# Editing a nanobody against a cupin domain protein

Our target was the (S)-ureidoglycine aminohydrolase cupin domain-containing protein from Micrococcales.

Target sequence: MSYRLWAREDLRTGIWEVTPGEFKSTRPGYDEICQILSGSGTITEPDGSSFEIGPGTLFVTPAGWEGHWTIRETVRKMWVVKNVPADAEQ

Starting nanobody, numbered sequentially along the chain: QVQLVETGGGLVQAGGSLRLSCVASGGITSRYWMGWFRQAPGKERDFVAGIILSSGVTYYQDSVKGRFTISRDNAKNTVYLQMNSLKPEDTAVYYCKAVEISGNSSLRPTPVWGRGTLVTVSS

Predicted starting complex, target first:
């Protein structure tokens, strides 16, 4: 459900797809830029704050981020991942 | 509309334990995040722990990991915070919060807060 399209050193990009459901995600040691291509859902952060995702939604999940995904309609996402040095983690 | 009532606060010696309860009424469902925040005198309200009612996924502030445990009883619409190895810096008013997480895009979830319960940890 994840397809890496390109990579160089500490940078990679690809496509990700998931059917309806719920799961937790984390970002150990990397930042991720995300743009939702299709689908719908809600991301809920550890403190209960949340936002809707849908086509065109652009967001960044920096290193150390945690979030719960509630997927209502199959989500297809473009992603760009940049590894970060341990001393630069947030 | 959802209403939250916290109980279980009190005075406890350092190293001791308390269990907080948050009972929700008025339309709570498994499509909620519930959790605890705390506010010490002169400080902002800080996140402590949270739980996704549908999945049981939990989150903790780093300073409480290993000492506090959040849990749920969906049949009773209740969330618990078990606080062990309490320290004087845990002294605060503890607030329960609830947020709906599975709405459509035309609905904006409004967080609900309880009135708080005081926890005092003496050295």
């Amino acid at each position: 459900m994840s397809y890496r399209l390109w990579a160089r050193e500490d940078l990679r990009t690809g496509i990700w797809e998931v059917t309806p459901g719920e799961f937790k995600s984390t970002r150990p040691g990397y930042d991720e830029i995300c743009q939702i291509l299709s689908g719908s859902g809600t991301i809920t952060e550890p403190d209960g704050s949340s936002f809707e995702i849908g086509p065109g939604t652009l967001f960044v999940t920096p290193a150390g981020w945690e979030g719960h995904w509630t997927i209502r309609e199959t989500v297809r996402k473009m992603w760009v991942v940049k590894n970060v040095p341990a001393d630069a983690e947030q | 509309q959802v209403q939250l009532v916290e109980t279980g606060g009190g005075l406890v010696q350092a190293g001791g334990s308390l269990r907080l309860s948050c009972v929700a009424s008025g339309g709570i469902t498994s499509r909620y995040w519930m959790g605890w925040f705390r506010q010490a005198p002169g400080k902002e309200r800080d996140f402590v722990a949270g739980i996704i009612l549908s999945s049981g996924v939990t989150y903790y502030q780093d300073s409480v990991k290993g000492r506090f445990t959040i849990s749920r009883d969906n049949a009773k619409n209740t969330v618990y915070l078990q606080m062990n190895s309490l320290k004087p810096e845990d002294t605060a008013v503890y607030y329960c919060k609830a947020v709906e997480i599975s709405g459509n895009s035309s609905l904006r979830p409004t967080p609900v807060w309880g009135r708080g319960t005081l926890v005092t940890v003496s050295s």

Every structure and every effect on binding that follows was computed, and none was measured.

## Variant 1

We begin with two binder edits, I to L at position 52 in CDR2 and I to R at position 101 in CDR3. Predicted binding with this pair worsened. Neither design could be placed reliably on the target, so we had no contacts to explain why. The starting nanobody remained the incumbent, our best design so far.

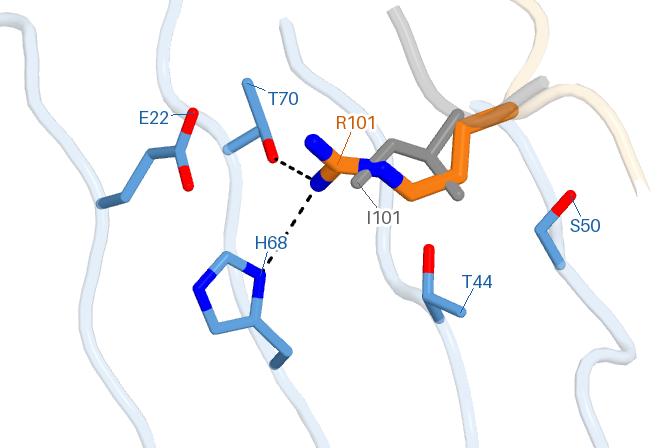
I to R at position 101, with the old side chain in gray, the new one in orange, and target E22, T44, S50, H68 and T70 in blue. These views use one predicted model apiece and draw its polar contacts as dashes; the text counts only contacts that most of the models share.

## Variant 2

Incorporating Y to L at position 59 in CDR2 and S to A at position 102 in CDR3 was expected to reduce affinity. Both edits removed a hydroxyl, and the first also removed an aromatic ring, but the binding geometry was too uncertain to say which loss mattered.

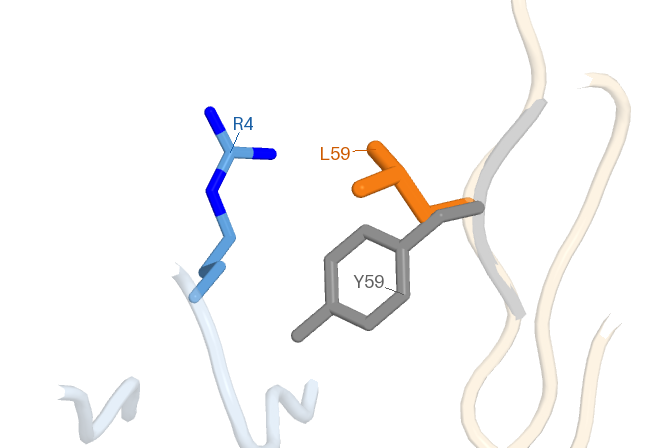
Y to L at position 59, with target R4 and the old binder laid onto the new pose.

## Variant 3

The binder bearing I to G at position 52 and Y to T at position 59 was predicted to stick to the target worse than the incumbent. These edits stripped considerable bulk from CDR2, though again there were no dependable contacts to compare.

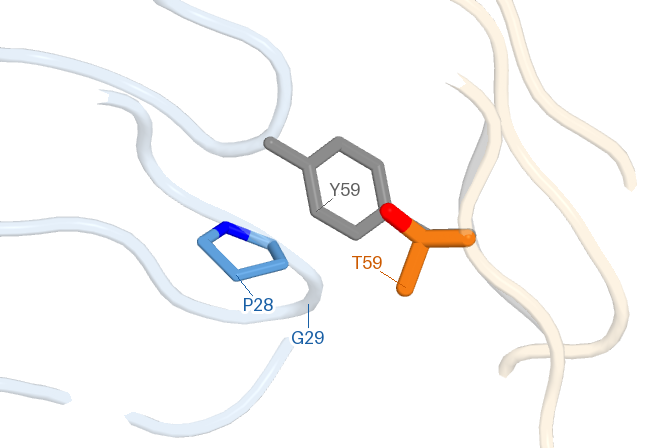
Y to T at position 59, with target P28 and G29 and the old binder laid onto the new pose.

## Variant 4

S to T at position 55, within the binder's CDR2, had a roughly neutral influence on modelled binding. Threonine kept the hydroxyl and added only a methyl group. The nanobody's placement stayed unresolved, and the edit was not retained.

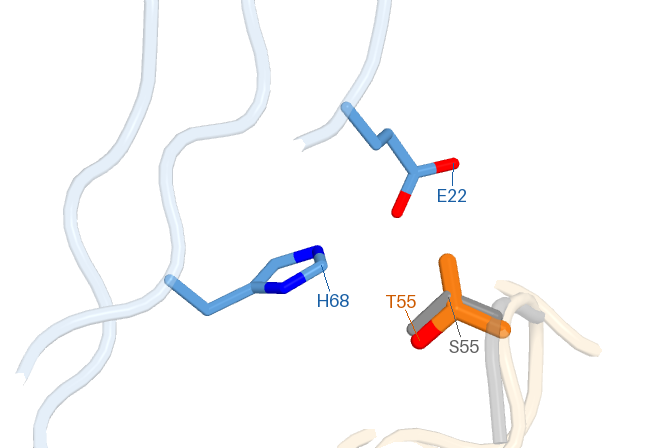
S to T at position 55, with target E22 and H68.

## Variant 5

For S to R at position 54 and Y to H at position 59, computed binding was lower. CDR2 received a long, positive side chain and a smaller, more polar ring. With no trustworthy pose, the cause remained open, and we still had the starting sequence as incumbent.

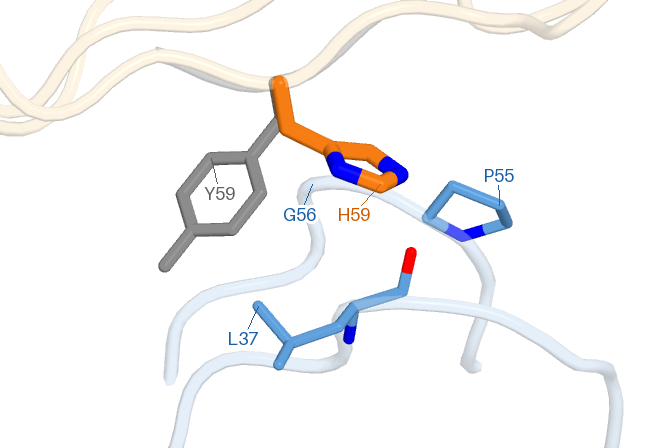
Y to H at position 59, with target L37, P55 and G56 and the old binder laid onto the new pose.

## Variant 6

Predicted binding with S to P at position 102 and N to S at position 104 improved. Now we had a well-defined complex to look at. In CDR3, P102 rested against target T42 and hydrogen-bonded to it through the backbone, while binder S104 grazed target R72.

Proline restricts the backbone, so it may have held the loop in a shape suited to the target's strands, although its contribution could not be separated from the serine's. Both edits were carried forward.

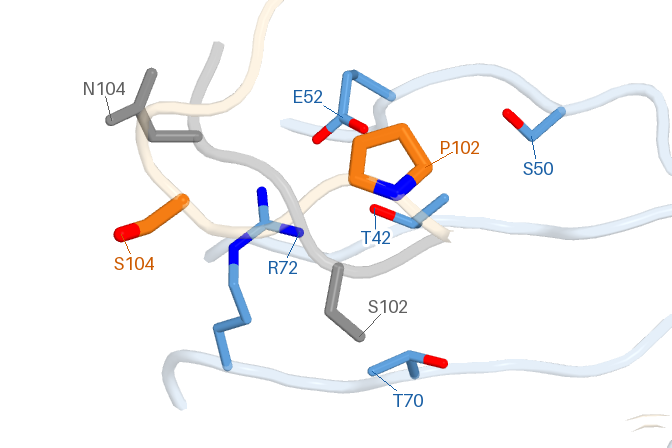
S to P at position 102 and N to S at position 104, with target T42, S50, E52, T70 and R72.

## Variant 7

Incorporating W to L at position 33 in CDR1 and Y to H at position 59 was expected to reduce affinity sharply. In the incumbent, W33 lay across target T44, P46, D47 and G48, with a hydrogen bond to the P46 backbone. Binder Y59 covered target K24, P46, E66 and G67 and hydrogen-bonded to the H68 backbone.

So both aromatics met the same target proline. With them replaced, the nanobody had no clear placement. Leucine cannot donate tryptophan's hydrogen bond, and histidine lacks tyrosine's reach, so either could have contributed.

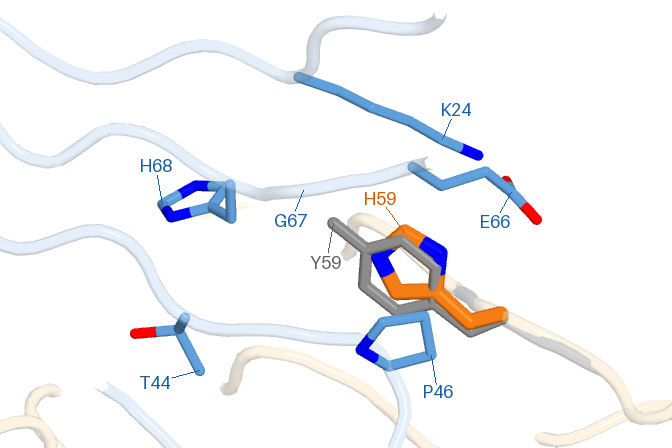
Y to H at position 59, laid onto the earlier pose, with target K24, P46, E66, G67 and H68.

## Variant 8

The binder bearing G to R at position 103 was predicted to stick better than the incumbent, and took its place. G103 had only brushed target E52 and R72. R103 made a backbone hydrogen bond to R72, and nearby binder S105 settled against target E52.

Notice that charge alone would have argued against bringing two arginines together. Because the new bond used the backbone, a plausible reading is that replacing flexible glycine steadied CDR3.

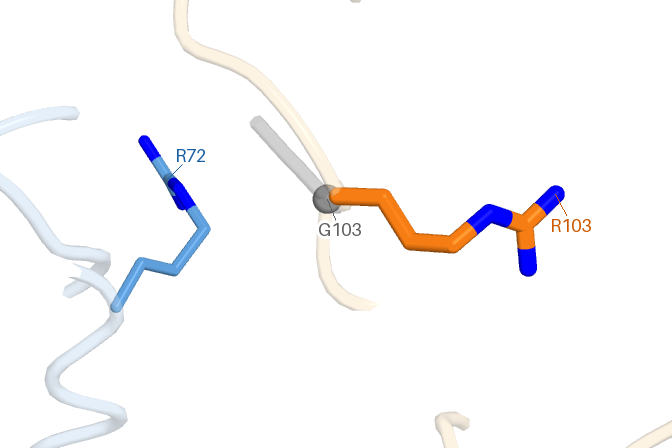
G to R at position 103, with target R72.

## Variant 9

G to L at position 50 and S to N at position 55, both within CDR2, strongly disfavored modelled binding. Binder G50 had just reached target P46, while S55 had leaned on target E22 and hydrogen-bonded to H68. Afterwards, no reliable pose emerged. Leucine may have crowded the target's proline loop, but the asparagine could also have played a part.

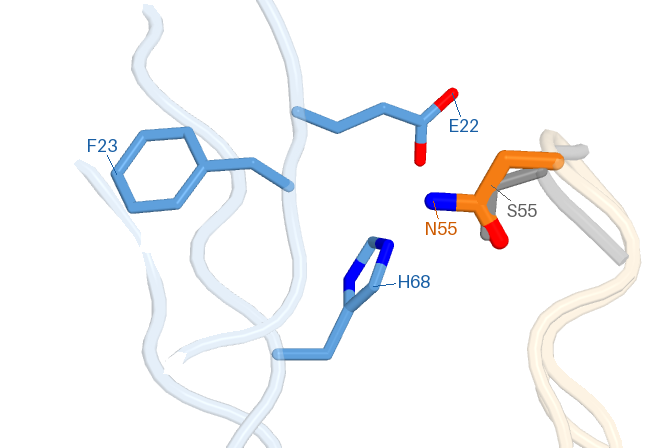
S to N at position 55, laid onto the earlier pose, with target E22, F23 and H68.

## Variant 10

For S to V at position 55 and V to F at position 99, computed binding was far lower. The complex became poorly defined. Valine lacked the hydroxyl that serine had offered target H68. In CDR3, V99 had made only glancing contact with target G48, and perhaps there was no room for a phenyl ring. Neither edit was tested alone.

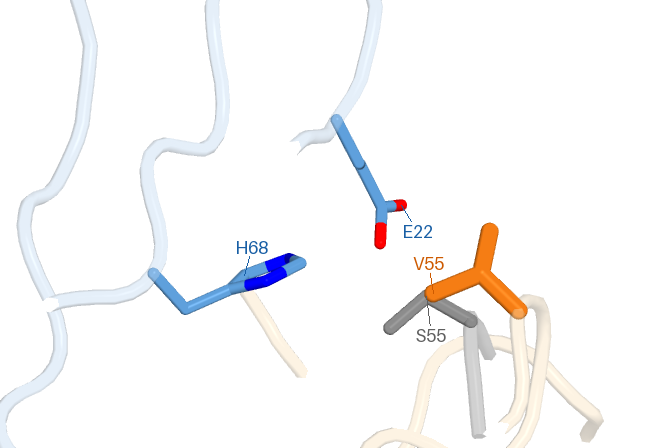
S to V at position 55, with target E22 and H68.

## Variant 11

Predicted binding with S to D at position 55 and P to E at position 102 worsened. Binder D55 kept a hydrogen bond to target H68 and pressed against it, but brought a negative charge close to target E22.

Meanwhile, binder P102 had been touching target T42, with its backbone now bonded to R72. E102 held no consistent contact, and binder S105 came away from target E52. Charge repulsion and a loosened CDR3 were both reasonable explanations.

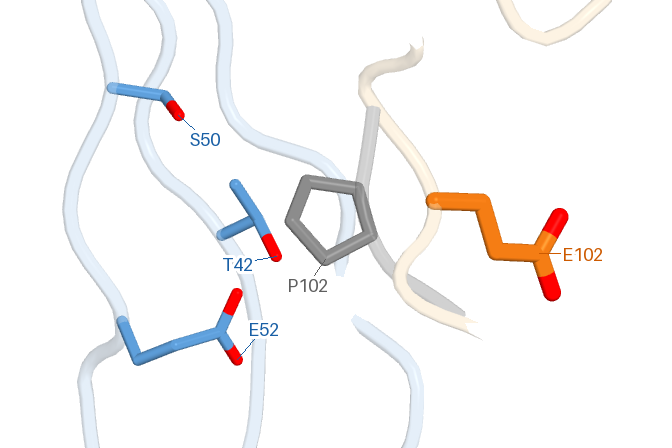
P to E at position 102, with target T42, S50 and E52.

## Variant 12

Incorporating W to Y at position 33 and Y to T at position 59 was expected to reduce affinity. Binder Y33 preserved much of the tryptophan's role, including the hydrogen bond to the target's P46 backbone, but no longer reached T44. Binder T59 touched only target P46, giving up K24, E66 and the bond to the H68 backbone. Binder V99 gained packing against target G48, apparently too little to compensate.

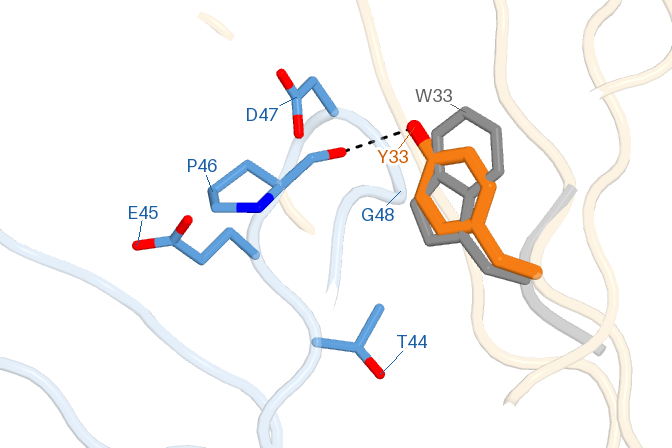
W to Y at position 33, with target T44, E45, P46, D47 and G48.

## Variant 13

The binder bearing P to I at position 102 and S to D at position 104 was predicted to stick far worse than the incumbent. P102 had engaged target T42 and R72, and S104 had skimmed target E52 and R72. The variant could not be positioned with any certainty. Losing proline may have freed the loop, and aspartate may have been repelled by target E52, despite the positive R72 nearby.

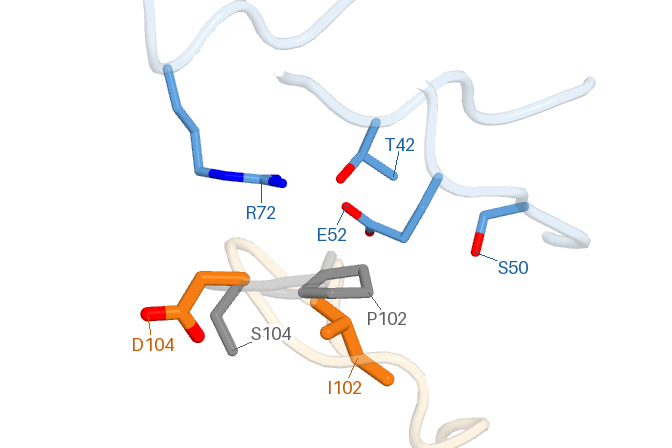
P to I at position 102 and S to D at position 104, with target T42, S50, E52 and R72.

## Variant 14

V to S at position 57 in CDR2 and L to S at position 107 in CDR3 favored modelled binding, and both entered the incumbent. Binder S57 kept valine's contact with target K24 but let go of H68. Position 107 had no lasting contact before or after.

Elsewhere, binder K65 formed a salt bridge with target E66, and binder Y59 and V99 gained packing against target G67 and G48, respectively. In exchange, binder I52 left target T44, and binder S55 lost its hold on E22 and H68. The smaller residue at 57 may have let the interface reseat, although we could not exclude a role for 107.

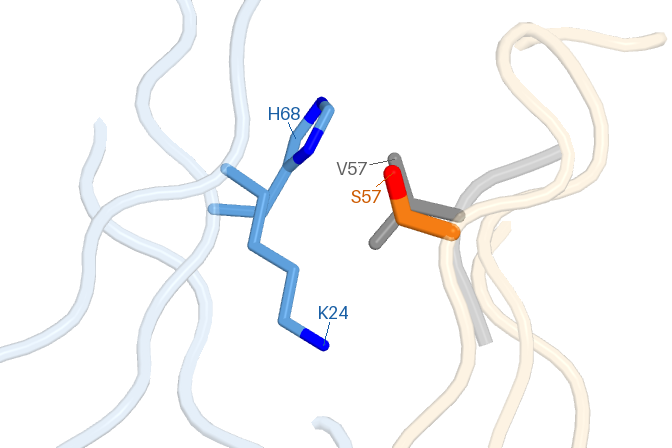
V to S at position 57, with target K24 and H68.

## Variant 15

For S to R at position 54 and S to H at position 105, computed binding was lower. Binder R54 replaced serine's hydrogen bond to target E22 with a salt bridge, and H105 lay against target E52 as S105 had. These contacts did not explain the decline. In general, though, a salt bridge need not repay the cost of desolvating and ordering a long side chain.

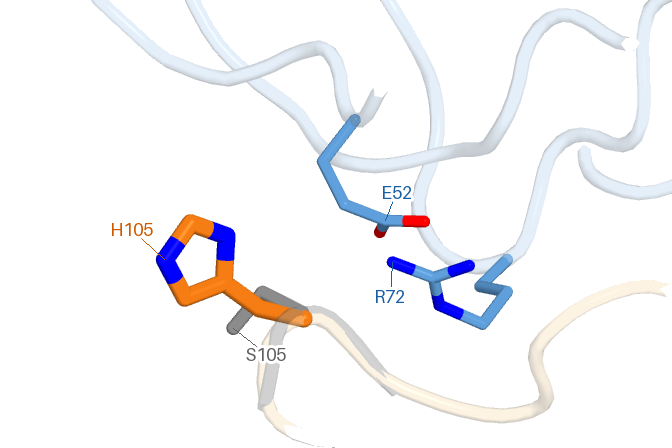
S to H at position 105, with target E52 and R72.

## Variant 16

Predicted binding with T to I at position 58 and Y to I at position 59 worsened greatly. Binder I58 retained the backbone hydrogen bond to target K24. I59 still contacted target K24, P46, E66, G67 and H68, but could not reproduce tyrosine's hydrogen bond to the H68 backbone.

The changes also spread. Binder W33 lost its packing and hydrogen bond with target P46, and binder D62 approached the similarly charged target E66. Those costs probably outweighed a new hydrogen bond from binder S57 to target H68 and the separation of binder R31 from the positive target R72.

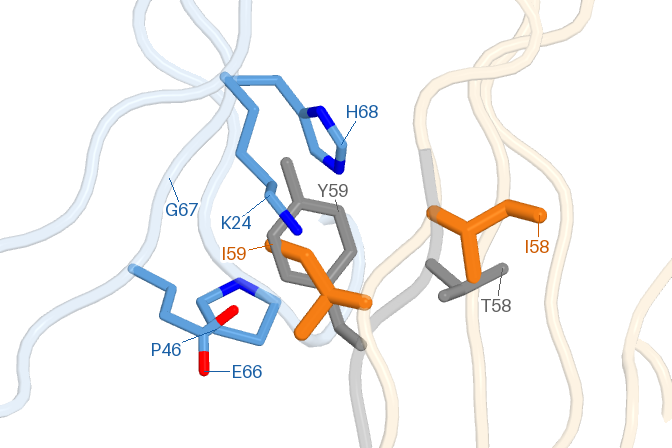
T to I at position 58 and Y to I at position 59, with target K24, P46, E66, G67 and H68.

## Variant 17

Incorporating I to N at position 52 was expected to reduce affinity severely. Binder I52 had nestled against target H68, and with asparagine the nanobody had no convincing pose. Here we could attribute the effect to a single edit. Asparagine is similar in size but polar, which suggested that this position needed nonpolar packing. Leucine and glycine had also fared worse here, though only alongside other edits.

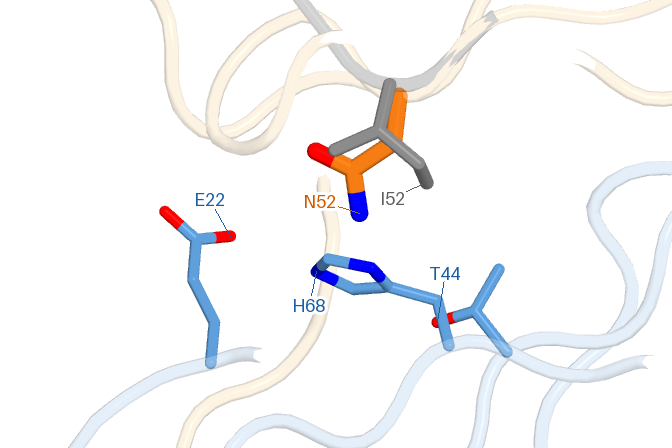
I to N at position 52, laid onto the earlier pose, with target E22, T44 and H68.

## What this target wants from a binder

The best design was variant 14, with far better predicted binding than the start and a confidently modelled interface. It carried V to S at position 57, S to P at position 102, G to R at position 103, N to S at position 104 and L to S at position 107.

Final sequence: QVQLVETGGGLVQAGGSLRLSCVASGGITSRYWMGWFRQAPGKERDFVAGIILSSGSTYYQDSVKGRFTISRDNAKNTVYLQMNSLKPEDTAVYYCKAVEIPRSSSSRPTPVWGRGTLVTVSS

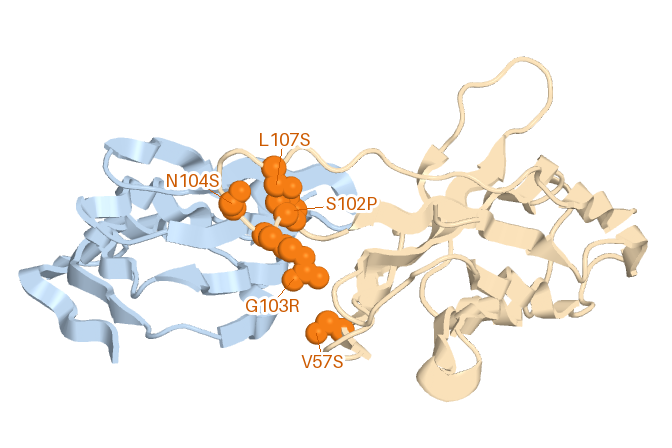
The whole final complex, with the target in pale blue, the binder in pale orange and side chains that differ from the start as orange spheres.

So what should we take away? First, the predictions favored aromatic side chains around the target's P46 and D47 loop. Binder W33 and Y59 combined broad packing with hydrogen bonds to the target backbone. Framework F37 and F47 also lined that loop, binder K97 bonded to its backbone, and V99 sat against target G48.

Second, they favored a CDR2 with nonpolar isoleucine at 52 against target H68, and small serines at 54 and 57 facing target E22 and K24. The binder's T58 backbone also held K24, while its framework K65 complemented target E66.

Third, they favored proline at 102 and arginine over glycine at 103, probably for the shape these gave CDR3. In the final complex, binder I101 and P102 met target T42, and S105 met target E52, although R103's hydrogen bond was no longer evident.

The clearest thing to avoid was asparagine at binder position 52. The predictions also went against every variant that replaced W33, Y59 or P102, added bulk at 50, 54, 99 or 105, or placed an acid at 55 or 104. Those edits all came in pairs, so each individual warning remains tentative, and whether any of these designs really binds is a question for experiment.